# Designing a nanobody against the flagellar secretion chaperone FliS

This helical face of FliS posed a problem of mixed chemistry: exposed hydrophobic side chains lay among amides and charged groups, so a binder had to cover the former while accommodating the latter. All structures and binding effects described here were computed, and none was measured.

Target sequence: MYAQGIKEYQKVSTQTSIVDADPHRLVQLLFEGATSRISAAKGHIERKEYDKKSNQINSAINILGGLQESLNFDAGELAYNLERLYDYLIRRLFEANIRNDIGMLEEVNGLLMQIKSAWDEIRDQALQTMGNQRPA

Starting nanobody: QVQLVESGGGLVQAGGSLRLSCAASGFRRRPYYVNWFRRAPGKEREFVAAIFLRSDDEFYTDSVQGRFTISRDHAKNTVSLQMNSLRPEDTAVYYCAAGTPNLNDPDNYWGQGTRVTVSA

Predicted structure:
């Protein structure tokens, strides 16, 4: 399940290194994609490019929705806590989009960077767990 | 092939009502959410309403709060926008858009739009 959802998001990256990306790296790329799009939306608000801002926020919401759908609830309470956090971030992005609120976008980016930082720190452990689920 | 088809637009007098529908087909995975946007003449597209298909949570822009209701029909896989107390400023082309786990495209899928004209 988790690996299947991650492979569907390989199109987020535009570089050849994605073909070789392991499941942990794919999640890193998804976080990077979301934060990049939120940052772009901030710039679009500043330039009053509201159509482009909505496109970027919708794309970030799609990424977060995909991460949320890819959660493995057999991991226990952590997965449920992450589900609630992703739900908050998505709702916050919708509100930011409605109000053109850069501060809400900055809040979401800050939280995403904290999650990504924690994800980066557990790379070796994550690969062992994900590797145990792979054929061969 | 993924398709989003809007319907239900038309001409209505101020104070009247219309019900828009968005039919979704061809998705490999169910959309996470469905949005309604509108584009008035000479303006950029603006968000109108959204519904999350997992939770049925609803979101509305301030100008339509209390007048518009987004809902879905689980059996028909459609999303509707009930528009009450319509005003001339609601005149626009209304688009539905769906969010799916295809992350290569900022607005994954859009319909062609349905025109709503509200006369004074």
């Amino acid at each position: 399940m988790y690996a299947q959802g991650i492979k569907e998001y390989q199109k987020v990256s535009t570089q050849t290194s994605i073909v070789d990306a392991d499941p942990h790296r794919l999640v890193q790329l998804l976080f990077e994609g979301a934060t990049s799009r939120i940052s772009a939306a901030k710039g679009h608000i500043e330039r009053k490019e509201y159509d482009k801002k909505s496109n970027q926020i919708n794309s970030a919401i799609n990424i977060l929705g995909g991460l949320q759908e890819s959660l493995n609830f057999d991991a226990g309470e952590l997965a449920y806590n992450l589900e609630r956090l992703y739900d908050y971030l998505i709702r916050r992005l919708f509100e930011a989009n409605i109000r053109n609120d850069i501060g809400m976008l900055e809040e979401v980016n800050g939280l995403l960077m904290q999650i990504k930082s924690a994800w980066d720190e557990i790379r070796d452990q994550a690969l062992q767990t994900m590797g145990n689920q792979r054929p061969a | 092939q993924v398709q989003l088809v809007e319907s239900g637009g038309g001409l209505v007098q101020a104070g009247g009502s219309l019900r828009l529908s968005c039919a979704a087909s061809g998705f490999r995975r169910r959309p996470y959410y469905v949005n309604w946007f509108r584009r008035a003449p000479g303006k950029e597209r603006e968000f109108v309403a959204a519904i999350f298909l997992r939770s049925d949570d609803e979101f509305y822009t301030d100008s339509v709060q209390g007048r518009f209701t987004i809902s879905r029909d689980h059996a028909k896989n459609t999303v509707s926008l009930q528009m009450n107390s319509l005003r001339p400023e609601d005149t626009a082309v209304y688009y539905c858009a769906a969010g799916t786990p295809n992350l290569n495209d900022p607005d994954n899928y859009w319909g062609q739009g349905t025109r709503v004209t509200v006369s004074a």

Numbering is sequential along each chain and follows no antibody scheme. Initially, binder Y33, N35, A50 and F52 surrounded target F94, binder D57 paired with target R91, and binder L103 lay against target Y9 and L30. Each variant was made from, and compared with, the best design so far, called the template.

## 1. N35L

The CDR1 edit N35L lowered predicted affinity. Binder N35 had rested against target F94, but the variant could not be placed reliably. Leucine might seem a natural partner for an aromatic ring, and the contacts left the decline unexplained.

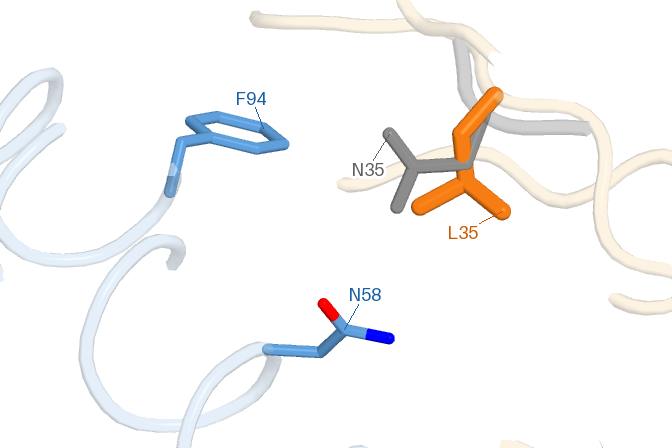
N35L near target N58 and F94, overlaid on the earlier pose, with the old side chain gray, the new one orange and target residues blue. In every panel, a dashed line is a polar contact in that particular model; the text follows the consensus of the predictions, so the two can differ.

## 2. T100S, P101I, L103W

With T100S, P101I and L103W in CDR3, predicted affinity fell. Binder T100 and P101 had only grazed target N62 and E69, whereas L103 had packed against target Y9 and L30. No dependable pose emerged. Tryptophan may have fitted the leucine's site poorly, though its effect was not isolated.

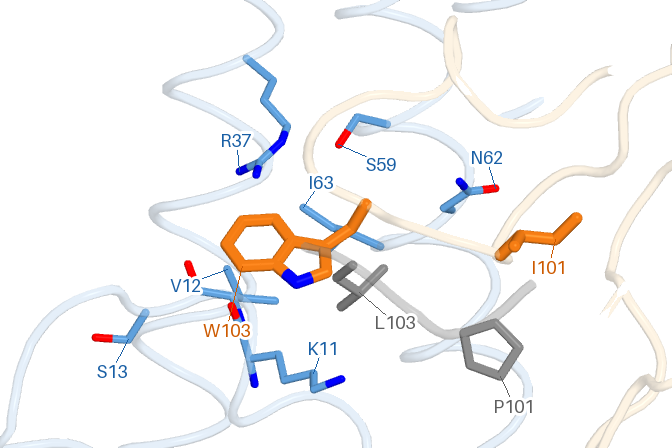
L103W and P101I overlaid on the earlier pose, near target V12, N62 and I63.

## 3. L103V, D107H, N108R

The CDR3 edits L103V, D107H and N108R reduced predicted affinity. Binder D107 had lacked a steady partner, and N108 had merely brushed target N62. Valine may have been too short to replace leucine against target Y9 and L30, but the loop also became more positive, and its placement was uncertain.

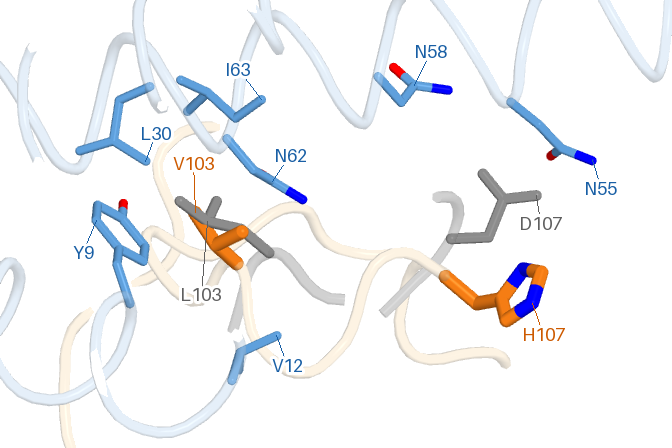
L103V and D107H with target Y9, L30, N58 and N62.

## 4. G99Q, N102D, N104I

After G99Q, N102D and N104I in CDR3, predicted affinity rose. Where glycine had offered little, binder Q99 packed against target N58 and I61 and hydrogen-bonded to N62 and the N58 backbone. Binder I104 settled on target V12, a hydrophobic match that asparagine had scarcely touched, while D102 only skimmed target N62.

These gains apparently outweighed losses that included binder Y33's hydrogen bond to target N62, although no single edit could be credited. This variant became the template.

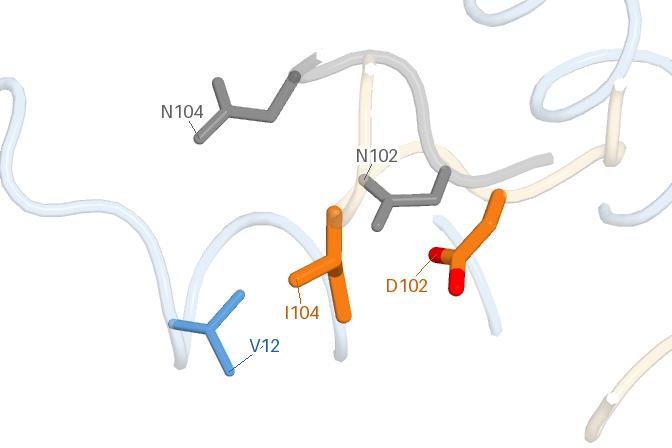
N104I and N102D with target V12, the old binder overlaid on the new pose.

## 5. Y33M, R54H, D105T

Combining Y33M, R54H and D105T sent predicted affinity sharply down. Binder Y33 had covered target I61 and F94, R54 had bonded to target Q68 and D87, and D105 had hardly reached target N62. The variant had no trustworthy pose. Losing both an aromatic ring and a reliable positive charge was a plausible cause.

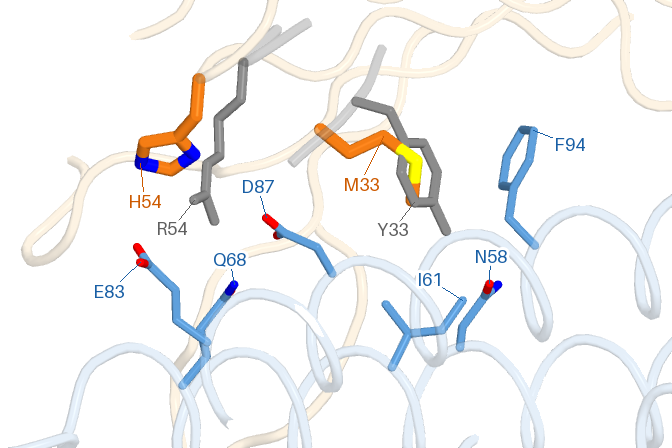
Y33M and R54H with target I61, Q68, D87 and F94.

## 6. R54K, I104F, N108G

R54K, I104F and N108G left predicted affinity about level. In CDR2, lysine kept the positive charge and formed salt bridges with target E83 and D87. Binder F104 lost the packing on target V12, and G108 gave up a faint contact with target N58. Gains and losses may have cancelled, and the template was retained.

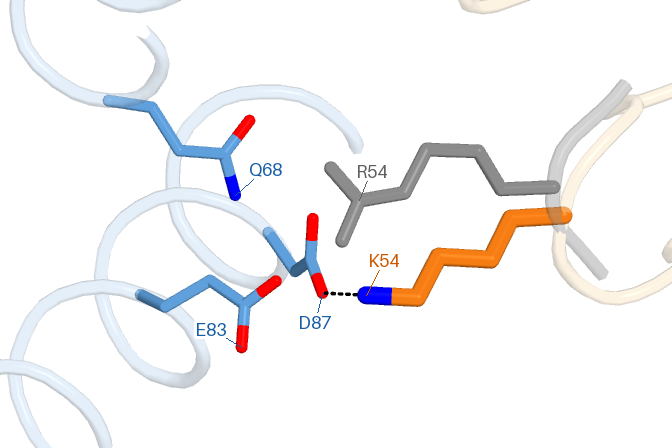
R54K with target Q68, E83 and D87.

## 7. Y32D, A50R, F52Y

With Y32D, A50R and F52Y, predicted affinity fell steeply. Binder Y32 had engaged target G65, Q68 and I90, A50 had sat against target F94, and F52 against target R91 and F94. The new arrangement could not be resolved with confidence. Placing charges at two packing positions, including a long arginine where alanine had fitted, probably disrupted the interface.

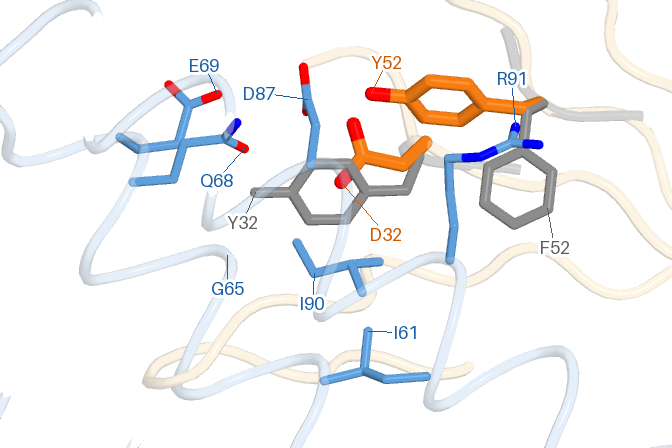
Y32D and F52Y overlaid on the earlier pose, near target G65, Q68, I90 and R91.

## 8. Y33F

The CDR1 edit Y33F raised predicted affinity greatly. Without its hydroxyl, the ring stayed on target F94 and exchanged I61 for I90, suggesting that a wholly nonpolar side chain suited this patch better. Its neighbors adjusted: binder Y32 left target G65 and gained a hydrogen bond to E69, while binder F52 traded target F94 for D87. The edit was carried into the template.

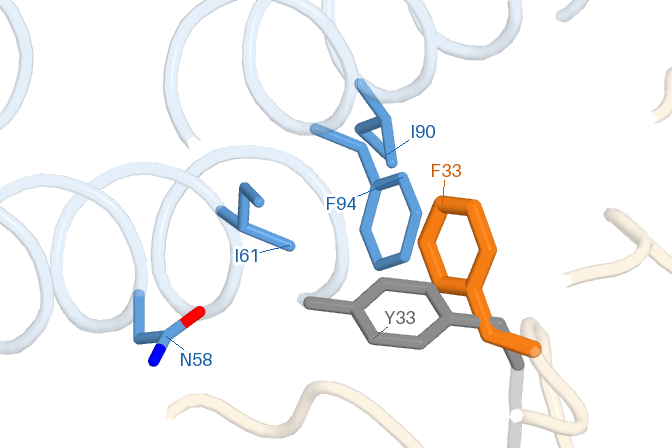
Y33F with target N58, I61, I90 and F94.

## 9. P101H

P101H in CDR3 made little difference to predicted affinity. Histidine kept proline's contact with target I61 and added packing and a hydrogen bond at N62, but binder Y32 lost its bond to target E69. One polar contact seemed to offset another, and the edit was not kept.

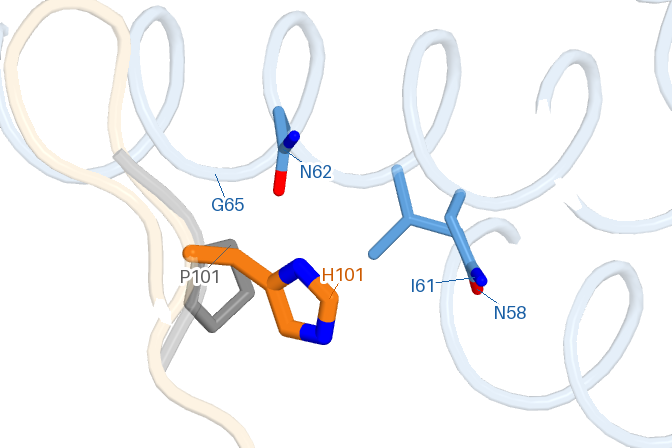
P101H with target N58, I61, N62 and G65.

## 10. Y32F, F52Y, D102I

Together, Y32F, F52Y and D102I brought predicted affinity down. Binder F32 could not keep tyrosine's hydrogen bonds to target Q68 and E69, and lay instead on I61, N62 and G65. Binder Y52 gained a hydrogen bond to target D87, but binder R54 lost its salt bridges to target E83 and D87. Binder I102 made only glancing contact. The lost polar pairings may have outweighed the gains, which included new salt bridges from binder R29.

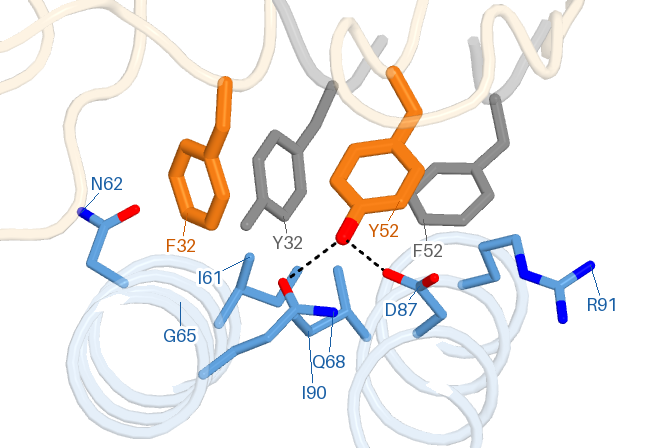
Y32F and F52Y with target I61, G65, Q68, D87 and R91.

## 11. R29G, F33L, N35F

The CDR1 edits R29G, F33L and N35F caused a large fall in predicted affinity. Binder F33 had covered target I90 and F94, while R29 and N35 had lightly touched target E69 and F94, respectively. No convincing complex was obtained. Removing the ring at 33 or crowding position 35 could each have contributed.

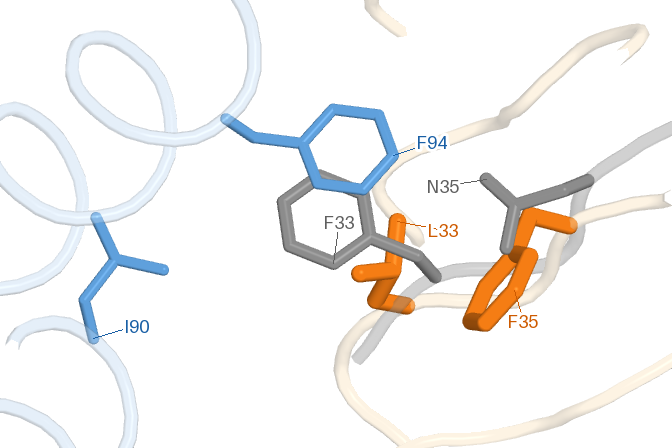
F33L and N35F with target I90 and F94.

## 12. Y32L

With Y32L alone, predicted affinity fell. Tyrosine had hydrogen-bonded to target Q68 and E69 and packed against Q68 and I90, whereas leucine rested only on G65. The ring and hydroxyl together appeared to suit this boundary between polar and hydrophobic surface. The backbone of binder Y60 also lost its hydrogen bond to target R99.

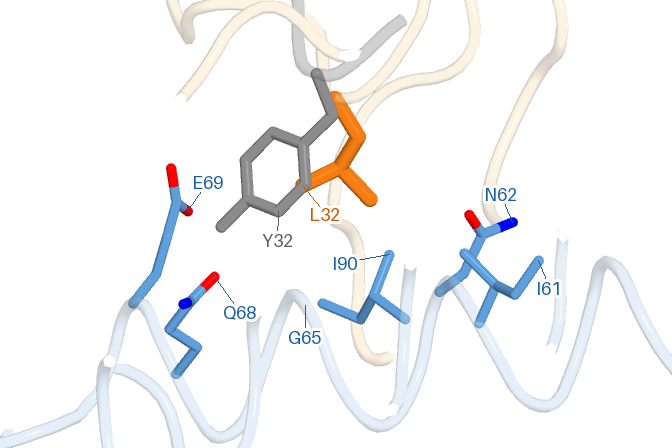
Y32L with target G65, Q68, E69 and I90.

## 13. P31I, Y32L, I104N

Under P31I, Y32L and I104N, predicted affinity held roughly steady. Binder position 31 remained without a stable contact, L32 only grazed target I61 and N62, and N104 met target K11 in place of E8, Y9 and V12.

Since Y32L alone had been costly, the accompanying edits apparently compensated, perhaps through binder R29's new salt bridges to target E8 and E69 and hydrogen bond to Y9. The template stayed unchanged.

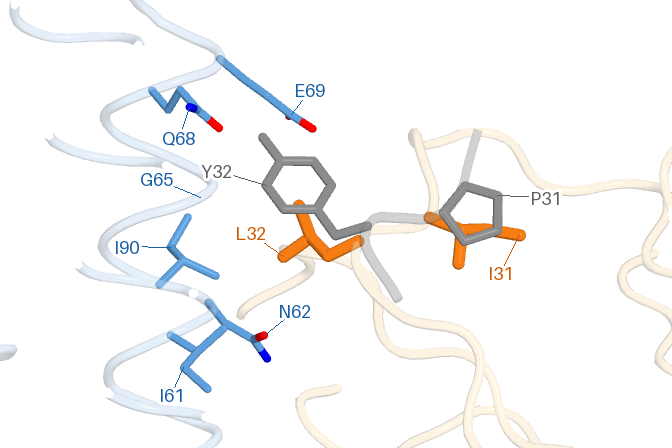
Y32L and P31I with target I61, N62, Q68 and E69.

## 14. P31I

On its own, P31I left predicted affinity essentially unchanged. Neither proline nor isoleucine held a contact with FliS from this CDR1 position. Added packing of binder Y32 on target G65 and binder F52 on target I90 brought no clear benefit, and the edit was not adopted.

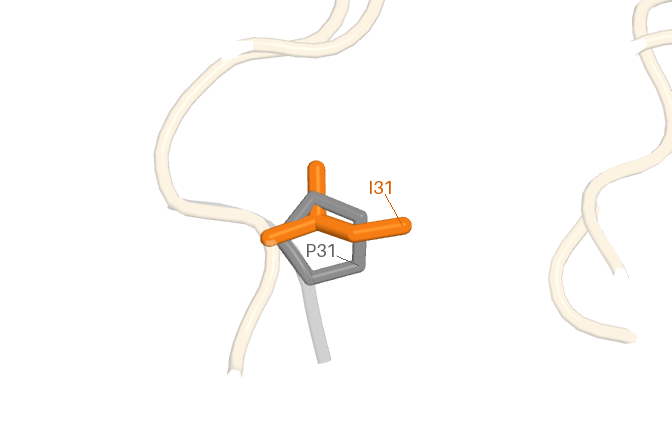
P31I, with no target residue near enough to be drawn.

## 15. F59R, I104L, P106N

Following F59R, I104L and P106N, predicted affinity fell sharply. In CDR2, F59 had spanned target R91, F94, E95 and I98, whereas arginine kept only the F94 packing and formed a salt bridge with E95. Binder L104 touched target S13 instead of E8, Y9 and V12, and binder N106 lost proline's contact with target N62.

The pose shifted, and binder Y32 lost its bonds to target Q68 and E69. The new charge pair seemed a poor exchange for broad packing, though the edits' separate effects were unknown.

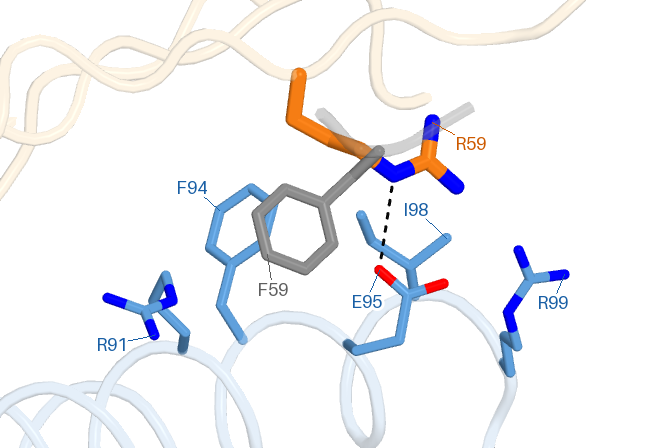
F59R with target R91, F94, E95, I98 and R99.

## What FliS wants from a binder

The best design was variant 8, carrying Y33F, G99Q, N102D and N104I, with predicted affinity far above that of the start.

Final sequence: QVQLVESGGGLVQAGGSLRLSCAASGFRRRPYFVNWFRRAPGKEREFVAAIFLRSDDEFYTDSVQGRFTISRDHAKNTVSLQMNSLRPEDTAVYYCAAQTPDLIDPDNYWGQGTRVTVSA

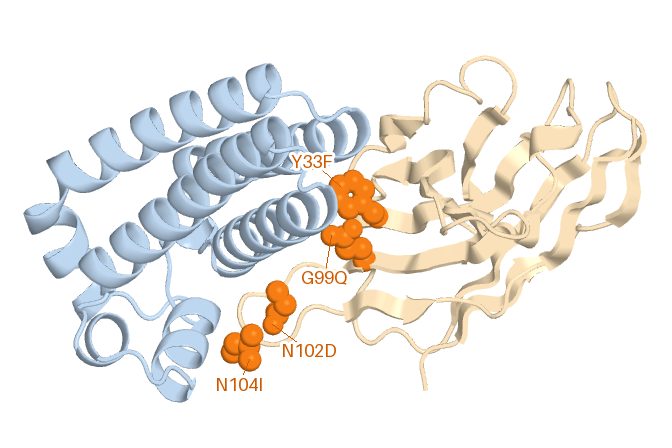
The final complex, with FliS pale blue, the nanobody pale orange and side chains that differ from the start as orange spheres.

The predictions favored an aromatic cover over target I90, R91, F94 and I98, supplied by binder F33, F47, F52 and F59 alongside a small A50. Phenylalanine at 33 had the clearest support, from a single edit. At the polar rim, they favored tyrosine at binder 32 for target Q68 and E69, and a positive side chain at binder 54 for target E83 and D87. Binder D57 and D62, never edited, paired with target R91 and R99.

In CDR3, the favored design set aliphatic L103 and I104 against the patch around target Y9, V12 and L30, with P101 and P106 on target I61 and N62. Binder Q99 and D102 arrived with I104 but were not among the final interface's main contacts.

The predictions disfavored leucine at binder 35 and, on its own, at 32. They also disfavored combinations that removed the ring at 33, replaced L103, or put charges at 32, 50 or 59. An extra hydrogen bond or salt bridge was no guarantee of higher predicted affinity when existing contacts were lost.